# Designing a minibinder against a Bacteroides response regulator

A binder for this site on a Bacteroides response regulator transcription factor must cover mixed chemistry. A helix presents small residues and greasy leucines among charged side chains, and beside it a loop runs into another helix. The problem is to bury the nonpolar surface while giving polar groups suitable partners.

Target sequence: MKILVIEDELATVRGSFELANLYAFDGNLQITFVVKSQDVNFQHMNEYAVVFVDISLANNSQMDGFSIMKKIHDEQPDILNKTIILTGNNKIEEKLQDQDVDFQKIKIVYKPASYKTIASVIKEKTERH

Starting binder, 66 residues: SEEERELEEQRAVSIIYELVKKYKYNGGYEEPLVEALRRHGIRRPRYIVRKYPRLIEKFVREARAQ

Co-folded model of the target and the binder:
Amino acid sequence: MKILVIEDELATVRGSFELANLYAFDGNLQITFVVKSQDVNFQHMNEYAVVFVDISLANNSQMDGFSIMKKIHDEQPDILNKTIILTGNNKIEEKLQDQDVDFQKIKIVYKPASYKTIASVIKEKTERH
Amino acid sequence: SEEERELEEQRAVSIIYELVKKYKYNGGYEEPLVEALRRHGIRRPRYIVRKYPRLIEKFVREARAQ
């Protein structure tokens, strides 16, 4: 099962994803970490069962997380159903209301996220409709 | 609390990954990993290093493939 994680500060999340894989998925997840928006292969995003997008990518990326979400919506909207926002910002819901596209139904995971939370949301997206 | 220990352990795994990738850790001696965890305030650094030997091996293999 393939998981994409778009996050520029991997030190904040790597351990939670690796331990989620170890404890909840027997190490069977194939997790791809991408630190810059320009390294994301949007044409092959349908290969991933779950996509995590950090909203705060702007520092070294050509696109911030909102721009990534909009591109997904416009070009491959079926992927939004398996997309999860990863954020340290507790005001993210206000910022989502300001977007041209309604992202309010998208699952939000707040950092720091435990490996149990990461495992739970992956299971939610892959085991239920 | 147990949640605090879980978050600390996740942070420790991230530190180990960074050491393996950025600082040319090649396996063999656990002490560079233990010392890095201790410097970051991890309370049981040797226990954590010894708890995840296969995960650390995976990190080393991935670093070599690049």
């Amino acid at each position: 099962m393939k998981i994409l994680v778009i996050e520029d500060e991997l030190a904040t999340v790597r351990g939670s994803f690796e331990l989620a894989n170890l404890y909840a998925f027997d190490g069977n997840l194939q997790i791809t970490f991408v630190v810059k928006s320009q390294d994301v292969n949007f044409q092959h995003m349908n290969e991933y069962a779950v996509v995590f997008v950090d909203i705060s990518l702007a520092n070294n990326s050509q696109m911030d997380g909102f721009s990534i979400m909009k591109k997904i919506h416009d070009e491959q909207p079926d992927i939004l159903n398996k997309t999860i926002i990863l954020t340290g910002n507790n005001k993210i819901e206000e910022k989502l209301q300001d977007q041209d596209v309604d992202f309010q139904k998208i699952k939000i995971v707040y950092k720091p996220a435990s490996y149990k939370t990461i495992a739970s949301v992956i299971k939610e997206k892959t085991e239920r409709h | 609390s147990e949640e605090e220990r879980e978050l600390e352990e996740q942070r420790a795994v991230s530190i180990i990954y960074e050491l393996v990738k950025k600082y040319k850790y090649n396996g063999g001696y656990e002490e560079p990993l233990v010392e890095a965890l201790r410097r970051h305030g991890i309370r049981r650094p040797r226990y954590i290093v010894r708890k995840y030997p296969r995960l650390i091996e995976k990190f080393v293999r991935e670093a070599r493939a690049q």

All structures, and all gains, losses and ties in binding, were computational estimates rather than measurements. Each design was made from the best design so far and compared with it, and its mutations were kept only where stated.

## Design 1: Q10N and H40K

Q10N with H40K was predicted to diminish binding greatly. In binder helix 1, Q10 had packed against target G15, S16, S114 and Y115 and hydrogen-bonded to the backbone of A113 and Y115. H40, in helix 2, had no steady contact. The variant had no reliable placement. Asparagine's shorter amide may have missed the backbone, although neither mutation was tested alone.

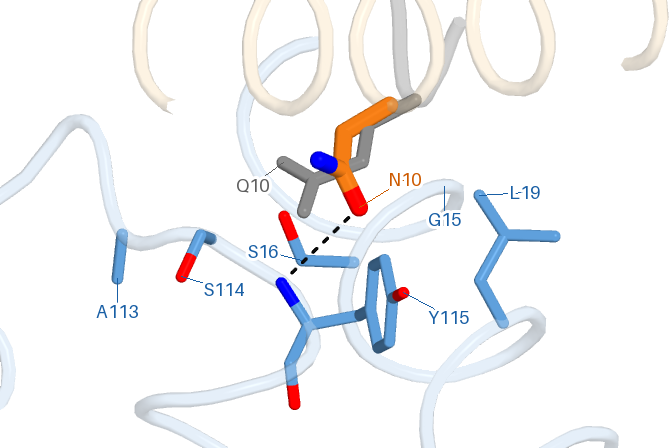
Q10N near target G15, S16 and A113 to Y115, with the old side chain gray, the new one orange and target residues blue. The close-ups each come from a single predicted structure, whose polar contacts are dashed; the text goes by what most predictions agree on, which may be fewer bonds.

## Design 2: Y52F

Y52F left predicted binding essentially unchanged. This binder loop residue still packed against target L19, L22 and Y23 but lost its hydrogen bond to Y23, suggesting that the ring mattered more than the hydroxyl.

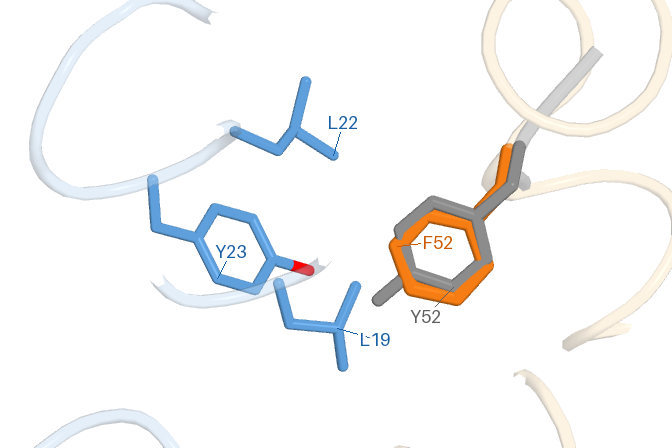
Y52F beside target L19, L22 and Y23.

## Design 3: Y17L, K21R and K58R

Together, Y17L, K21R and K58R were predicted to diminish binding sharply. In helix 1, leucine kept Y17's packing against target R14 but lost the hydrogen bond, while the new R21 only grazed that arginine. In helix 4, R58 preserved the salt bridge to target E18. Binder Q10 also stopped packing on target Y115. Losing the tyrosine was one plausible cause.

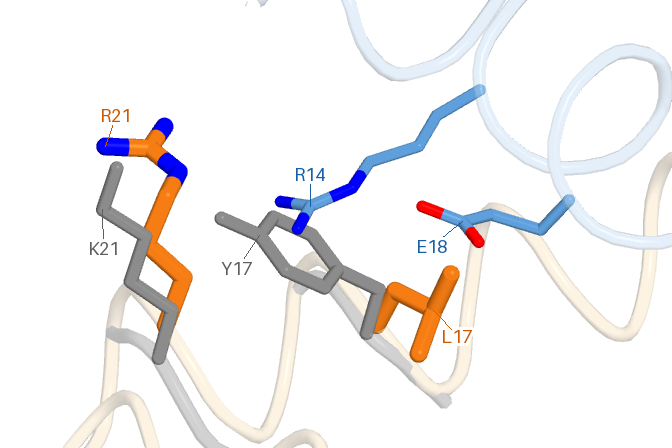
Y17L and K21R with target R14 and E18.

## Design 4: E6W, L7W and F59N

A large drop in predicted binding followed E6W, L7W and F59N. Binder E6 had packed against target Y115 and K116 and formed a salt bridge with the latter, L7 had rested on target S114, and F59 on target E18. No dependable complex emerged. Added bulk, lost charge or the missing helix 4 ring could each have contributed.

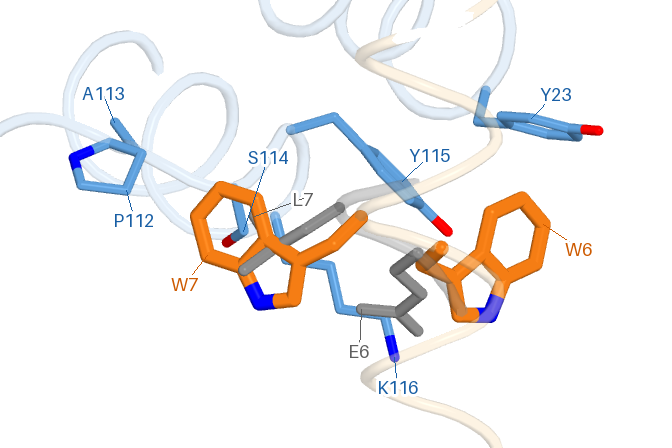
L7W and E6W near target Y23 and P112 to K116.

## Design 5: S14A and K51E

S14A with K51E was predicted to diminish binding. Binder S14 had packed on target A11 and hydrogen-bonded to the backbone of A11 and G15, whereas alanine, lacking a hydroxyl, only brushed them. In helix 3, K51E removed a faint contact with target Y23. Either loss could have mattered.

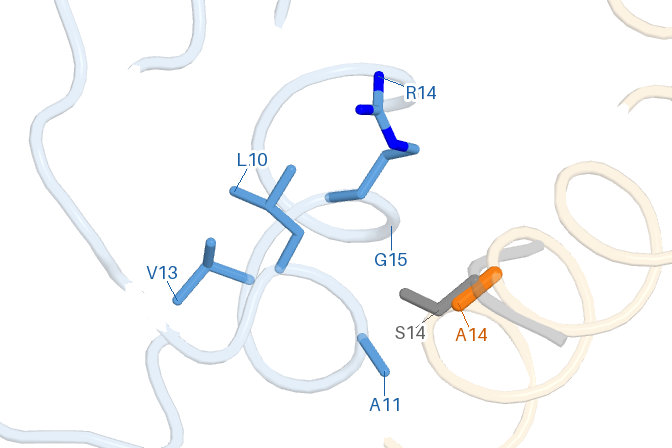
S14A beside target A11, R14 and G15.

## Design 6: R54K

R54K made no appreciable difference to predicted binding. This helix 4 position kept its positive charge, and neither side chain steadily touched the target.

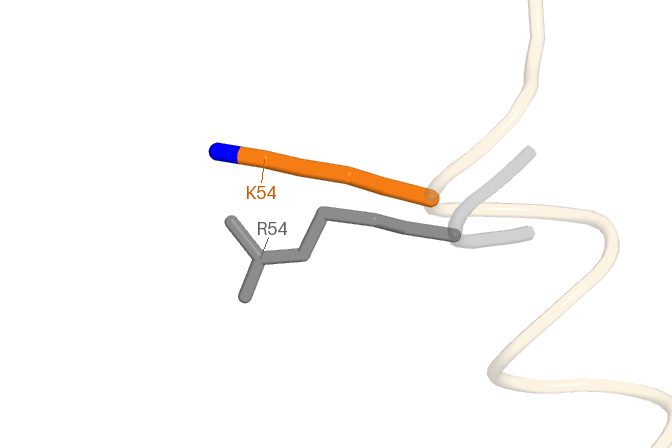
R54K, with no target residue close enough to be drawn.

## Design 7: K58F and F59L

Combining K58F and F59L was predicted to diminish binding severely. Both original residues had met target E18, K58 through a salt bridge and F59 through packing. The variant could not be placed with confidence, perhaps because phenylalanine offered the carboxylate no countercharge and leucine supplied less surface.

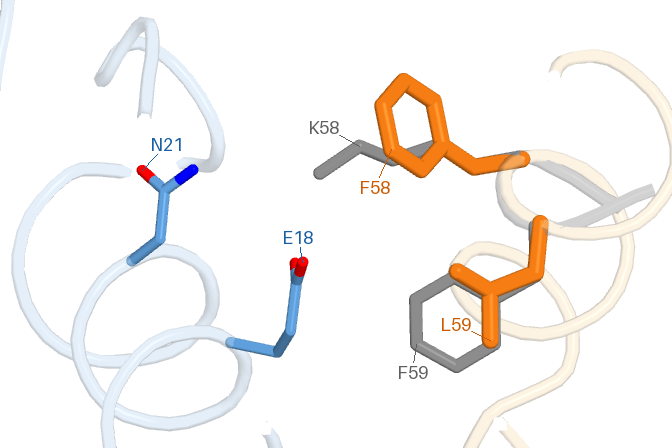
K58F and F59L near target E18 and N21, with the variant overlaid on the earlier design's position.

## Design 8: Y17E

Y17E alone was predicted to diminish binding greatly. Glutamate might in principle pair with target R14, but the model found no convincing arrangement. The arginine apparently favored tyrosine's broad ring and hydrogen bond over a simple opposite charge.

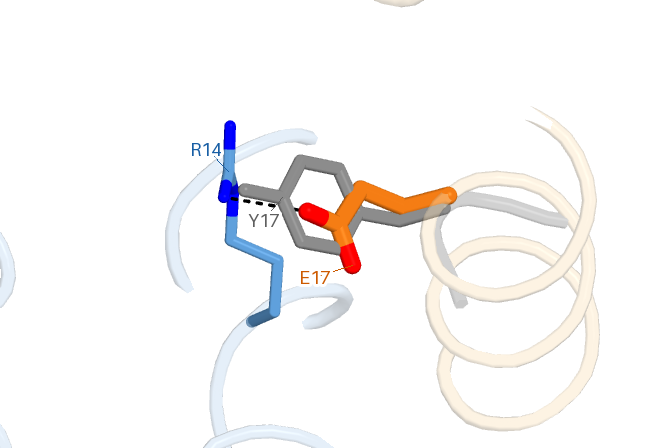
Y17E beside target R14.

## Design 9: V13L

Predicted binding fell steeply with V13L. In helix 1, valine had packed against target G15 and L19, while leucine retained only L19. Glycine lets a partner approach closely, and compact valine probably fitted that space better.

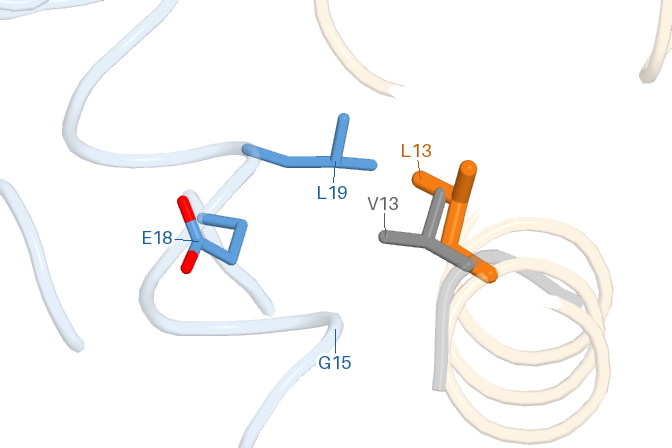
V13L with target G15, E18 and L19.

## Design 10: E9W and Q10L

E9W with Q10L was predicted to diminish binding markedly. Binder E9 had only skimmed target L19 and Y23, and leucine could not reproduce Q10's side-chain hydrogen bonds to the target backbone. The complex became too uncertain to interpret, but crowding by either new residue was possible.

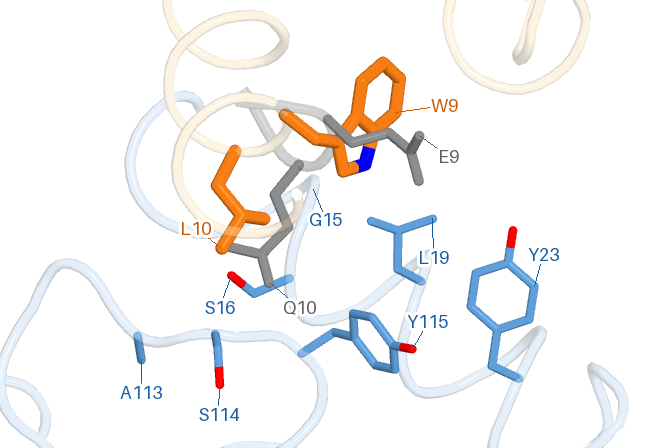
Q10L and E9W near target G15, S16, L19, Y23 and A113 to Y115.

## Design 11: K51L

K51L was predicted to diminish binding. The lysine's light touch on target Y23 disappeared, as in design 5. So faint a contact hardly explained the result, though both outcomes were consistent with a preference for lysine.

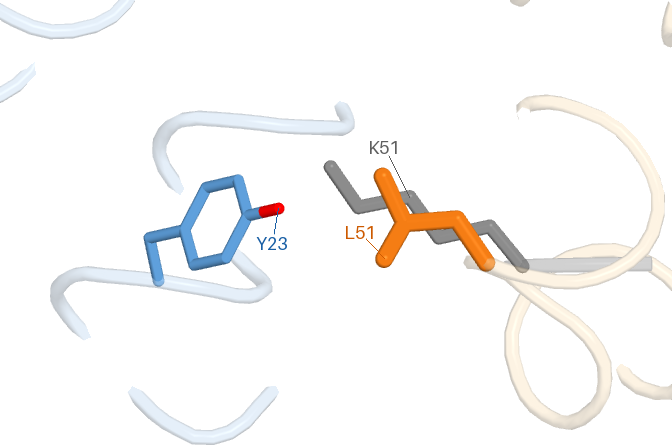
K51L near target Y23.

## Design 12: V20A

V20A was predicted to boost binding, and this became the best design so far. Neither residue at this helix 1 position steadily contacted the target, so the contacts did not explain the gain. The smaller side chain may have altered the binder's own packing.

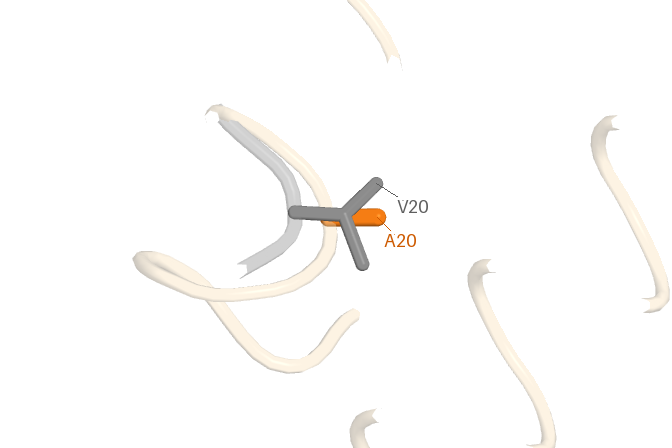
V20A, with no target residue within drawing range.

## Design 13: L7F, Y17F and K58Y

L7F, Y17F and K58Y together were predicted to diminish binding substantially. The binder shifted: position 7 moved from target P112 and S114 to T12, K111 and P112, position 17 left R14 for E18 and L19, and position 58 traded its E18 salt bridge for packing on L22.

New contacts included a salt bridge from binder E18 to target R14, but binder E6 lost its bridge to target K116, and Q10 its packing on target G15 and S114. The original polar contacts may have helped hold the helices in register.

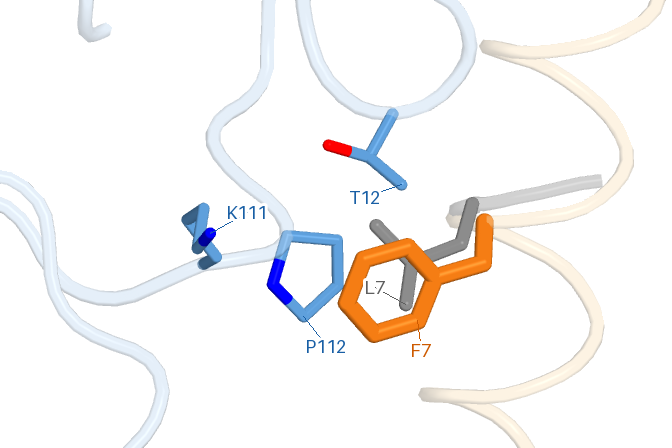
L7F near target T12, K111 and P112, with the old binder overlaid on the new position.

## Design 14: Y52E, L55M and F59W

Predicted binding dropped heavily with Y52E, L55M and F59W, and no trustworthy placement remained. Y52E replaced the ring covering target L19, L22 and Y23 with a charge, a likely poor match for that greasy patch. In helix 4, L55 had grazed target E18 and L19, and F59 had packed on E18, so those mutations could also have contributed.

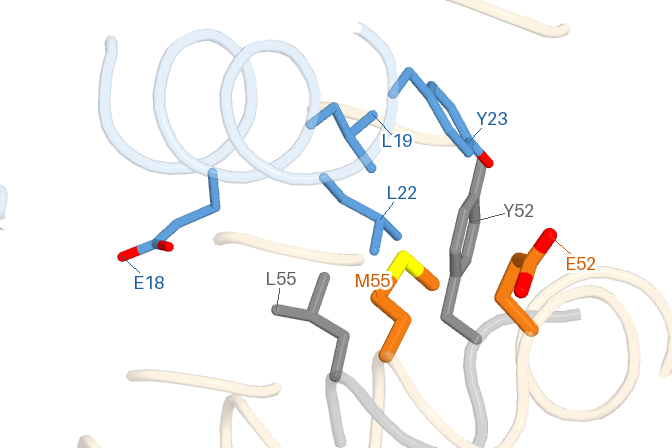
Y52E and L55M with target E18, L19, L22 and Y23.

## Design 15: Q10I and Y17K

Q10I with Y17K was predicted to diminish binding greatly, leaving the binder's location unresolved. Isoleucine introduced a branched, nonpolar group where glutamine had bonded to the target backbone. Lysine replaced the ring against target R14 with a like charge, which probably invited repulsion.

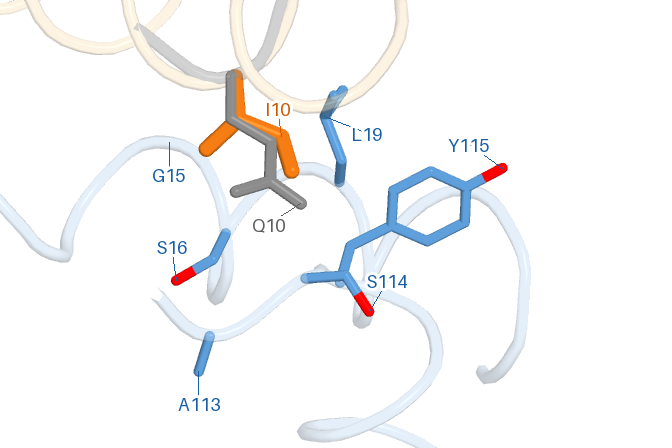
Q10I near target G15, S16, L19 and A113 to Y115, with the variant overlaid on the earlier design's position.

## Design 16: Q10G and R54K

Q10G with R54K was predicted to boost binding, and both joined V20A in the best design so far. Glycine gave up glutamine's hydrogen bonds and only brushed target G15, S16 and L19, while binder L7 gained packing on target A113. K54 still had no steady contact.

R54K had been neutral in design 6, so Q10G was the likelier cause. Its hydrogen bonds having proved dispensable, position 10 was perhaps a tight space that glutamine tolerated, asparagine, leucine and isoleucine fitted poorly, and glycine relieved.

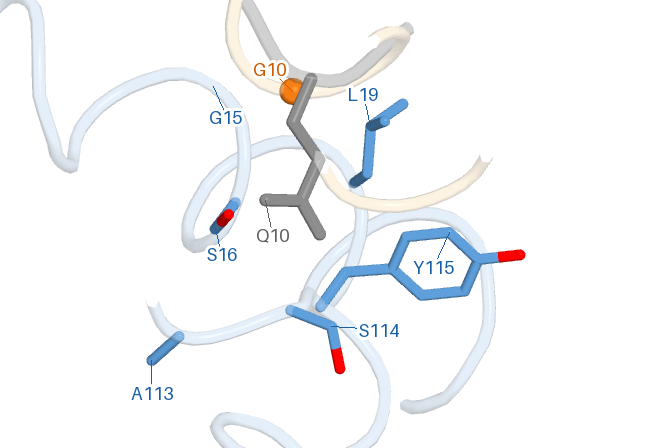
Q10G near target G15, S16, L19 and A113 to Y115.

## Design 17: E3L, N26R and K58R

E3L, N26R and K58R were predicted to boost binding, and all were carried forward. K58 had by then only grazed target E18, and arginine, with its longer reach, restored the salt bridge. In helix 1, the new L3 lightly touched target S114, which binder E6 now packed against and hydrogen-bonded to. R26, in a loop, made no steady contact. The gain could not be assigned to one mutation, and K58R had also appeared in the unfavorable design 3.

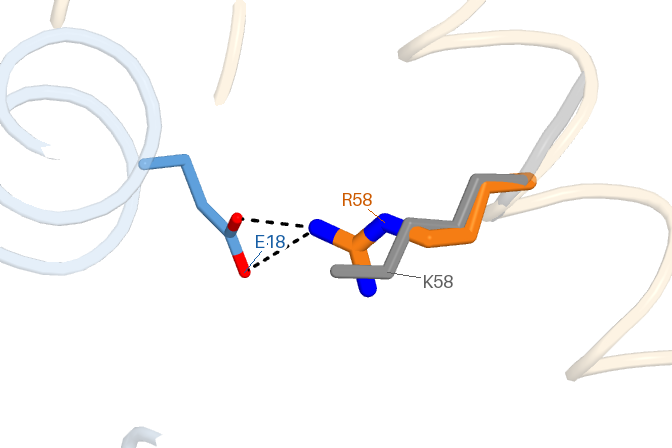
K58R beside target E18.

## Design 18: L7W and R58K

L7W with R58K was predicted to diminish binding sharply. Leucine had packed on target P112, A113 and S114, but tryptophan kept only P112, perhaps being too bulky for the loop. Lysine again merely brushed target E18, so contacts were lost at both positions.

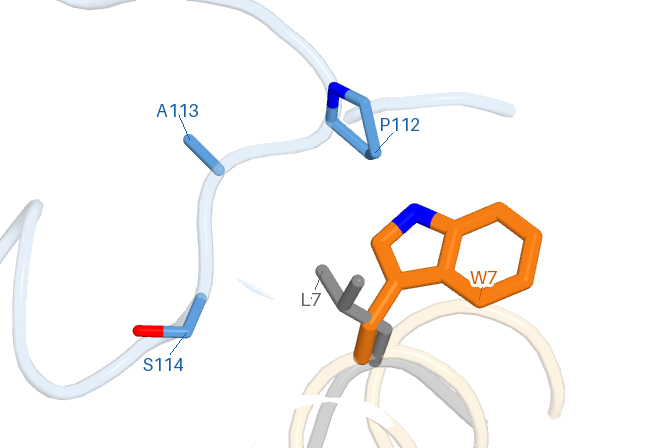
L7W beside target P112, A113 and S114.

## What the predictions favor

Design 17 was the best overall, carrying E3L, Q10G, V20A, N26R, R54K and K58R. It had a confidently modelled interface and far better predicted binding than the start.

Final binder: SELERELEEGRAVSIIYELAKKYKYRGGYEEPLVEALRRHGIRRPRYIVRKYPKLIERFVREARAQ

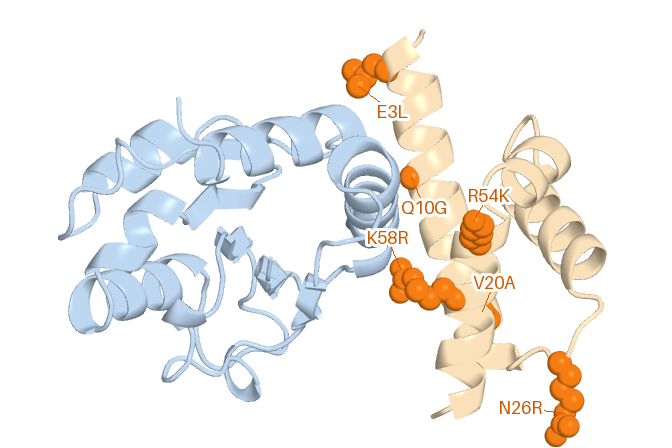
The final complex, with the target pale blue, the binder pale orange and side chains differing from the start as orange spheres.

The predictions favored a close-fitting helix 1. It carried glycine at binder position 10, compact V13 against target G15 and L19, the S14 hydroxyl on the target backbone, and Y17 against target R14. Binder L7 covered target P112 to S114, while acidic E2 and E6 paired with target K116. Alanine was preferred to valine at binder position 20, for reasons the contacts did not reveal.

Elsewhere, they favored an aromatic ring at binder position 52 over target L19, L22 and Y23, with lysine retained at 51. Binder R58 supplied a countercharge for target E18, alongside packing from L55 and F59.

The clearest changes to avoid were leucine at binder position 13 and glutamate at 17. Aromatics at 7 or 58, and asparagine, leucine or isoleucine at 10, also fared badly in the predictions, although only in combination with other mutations.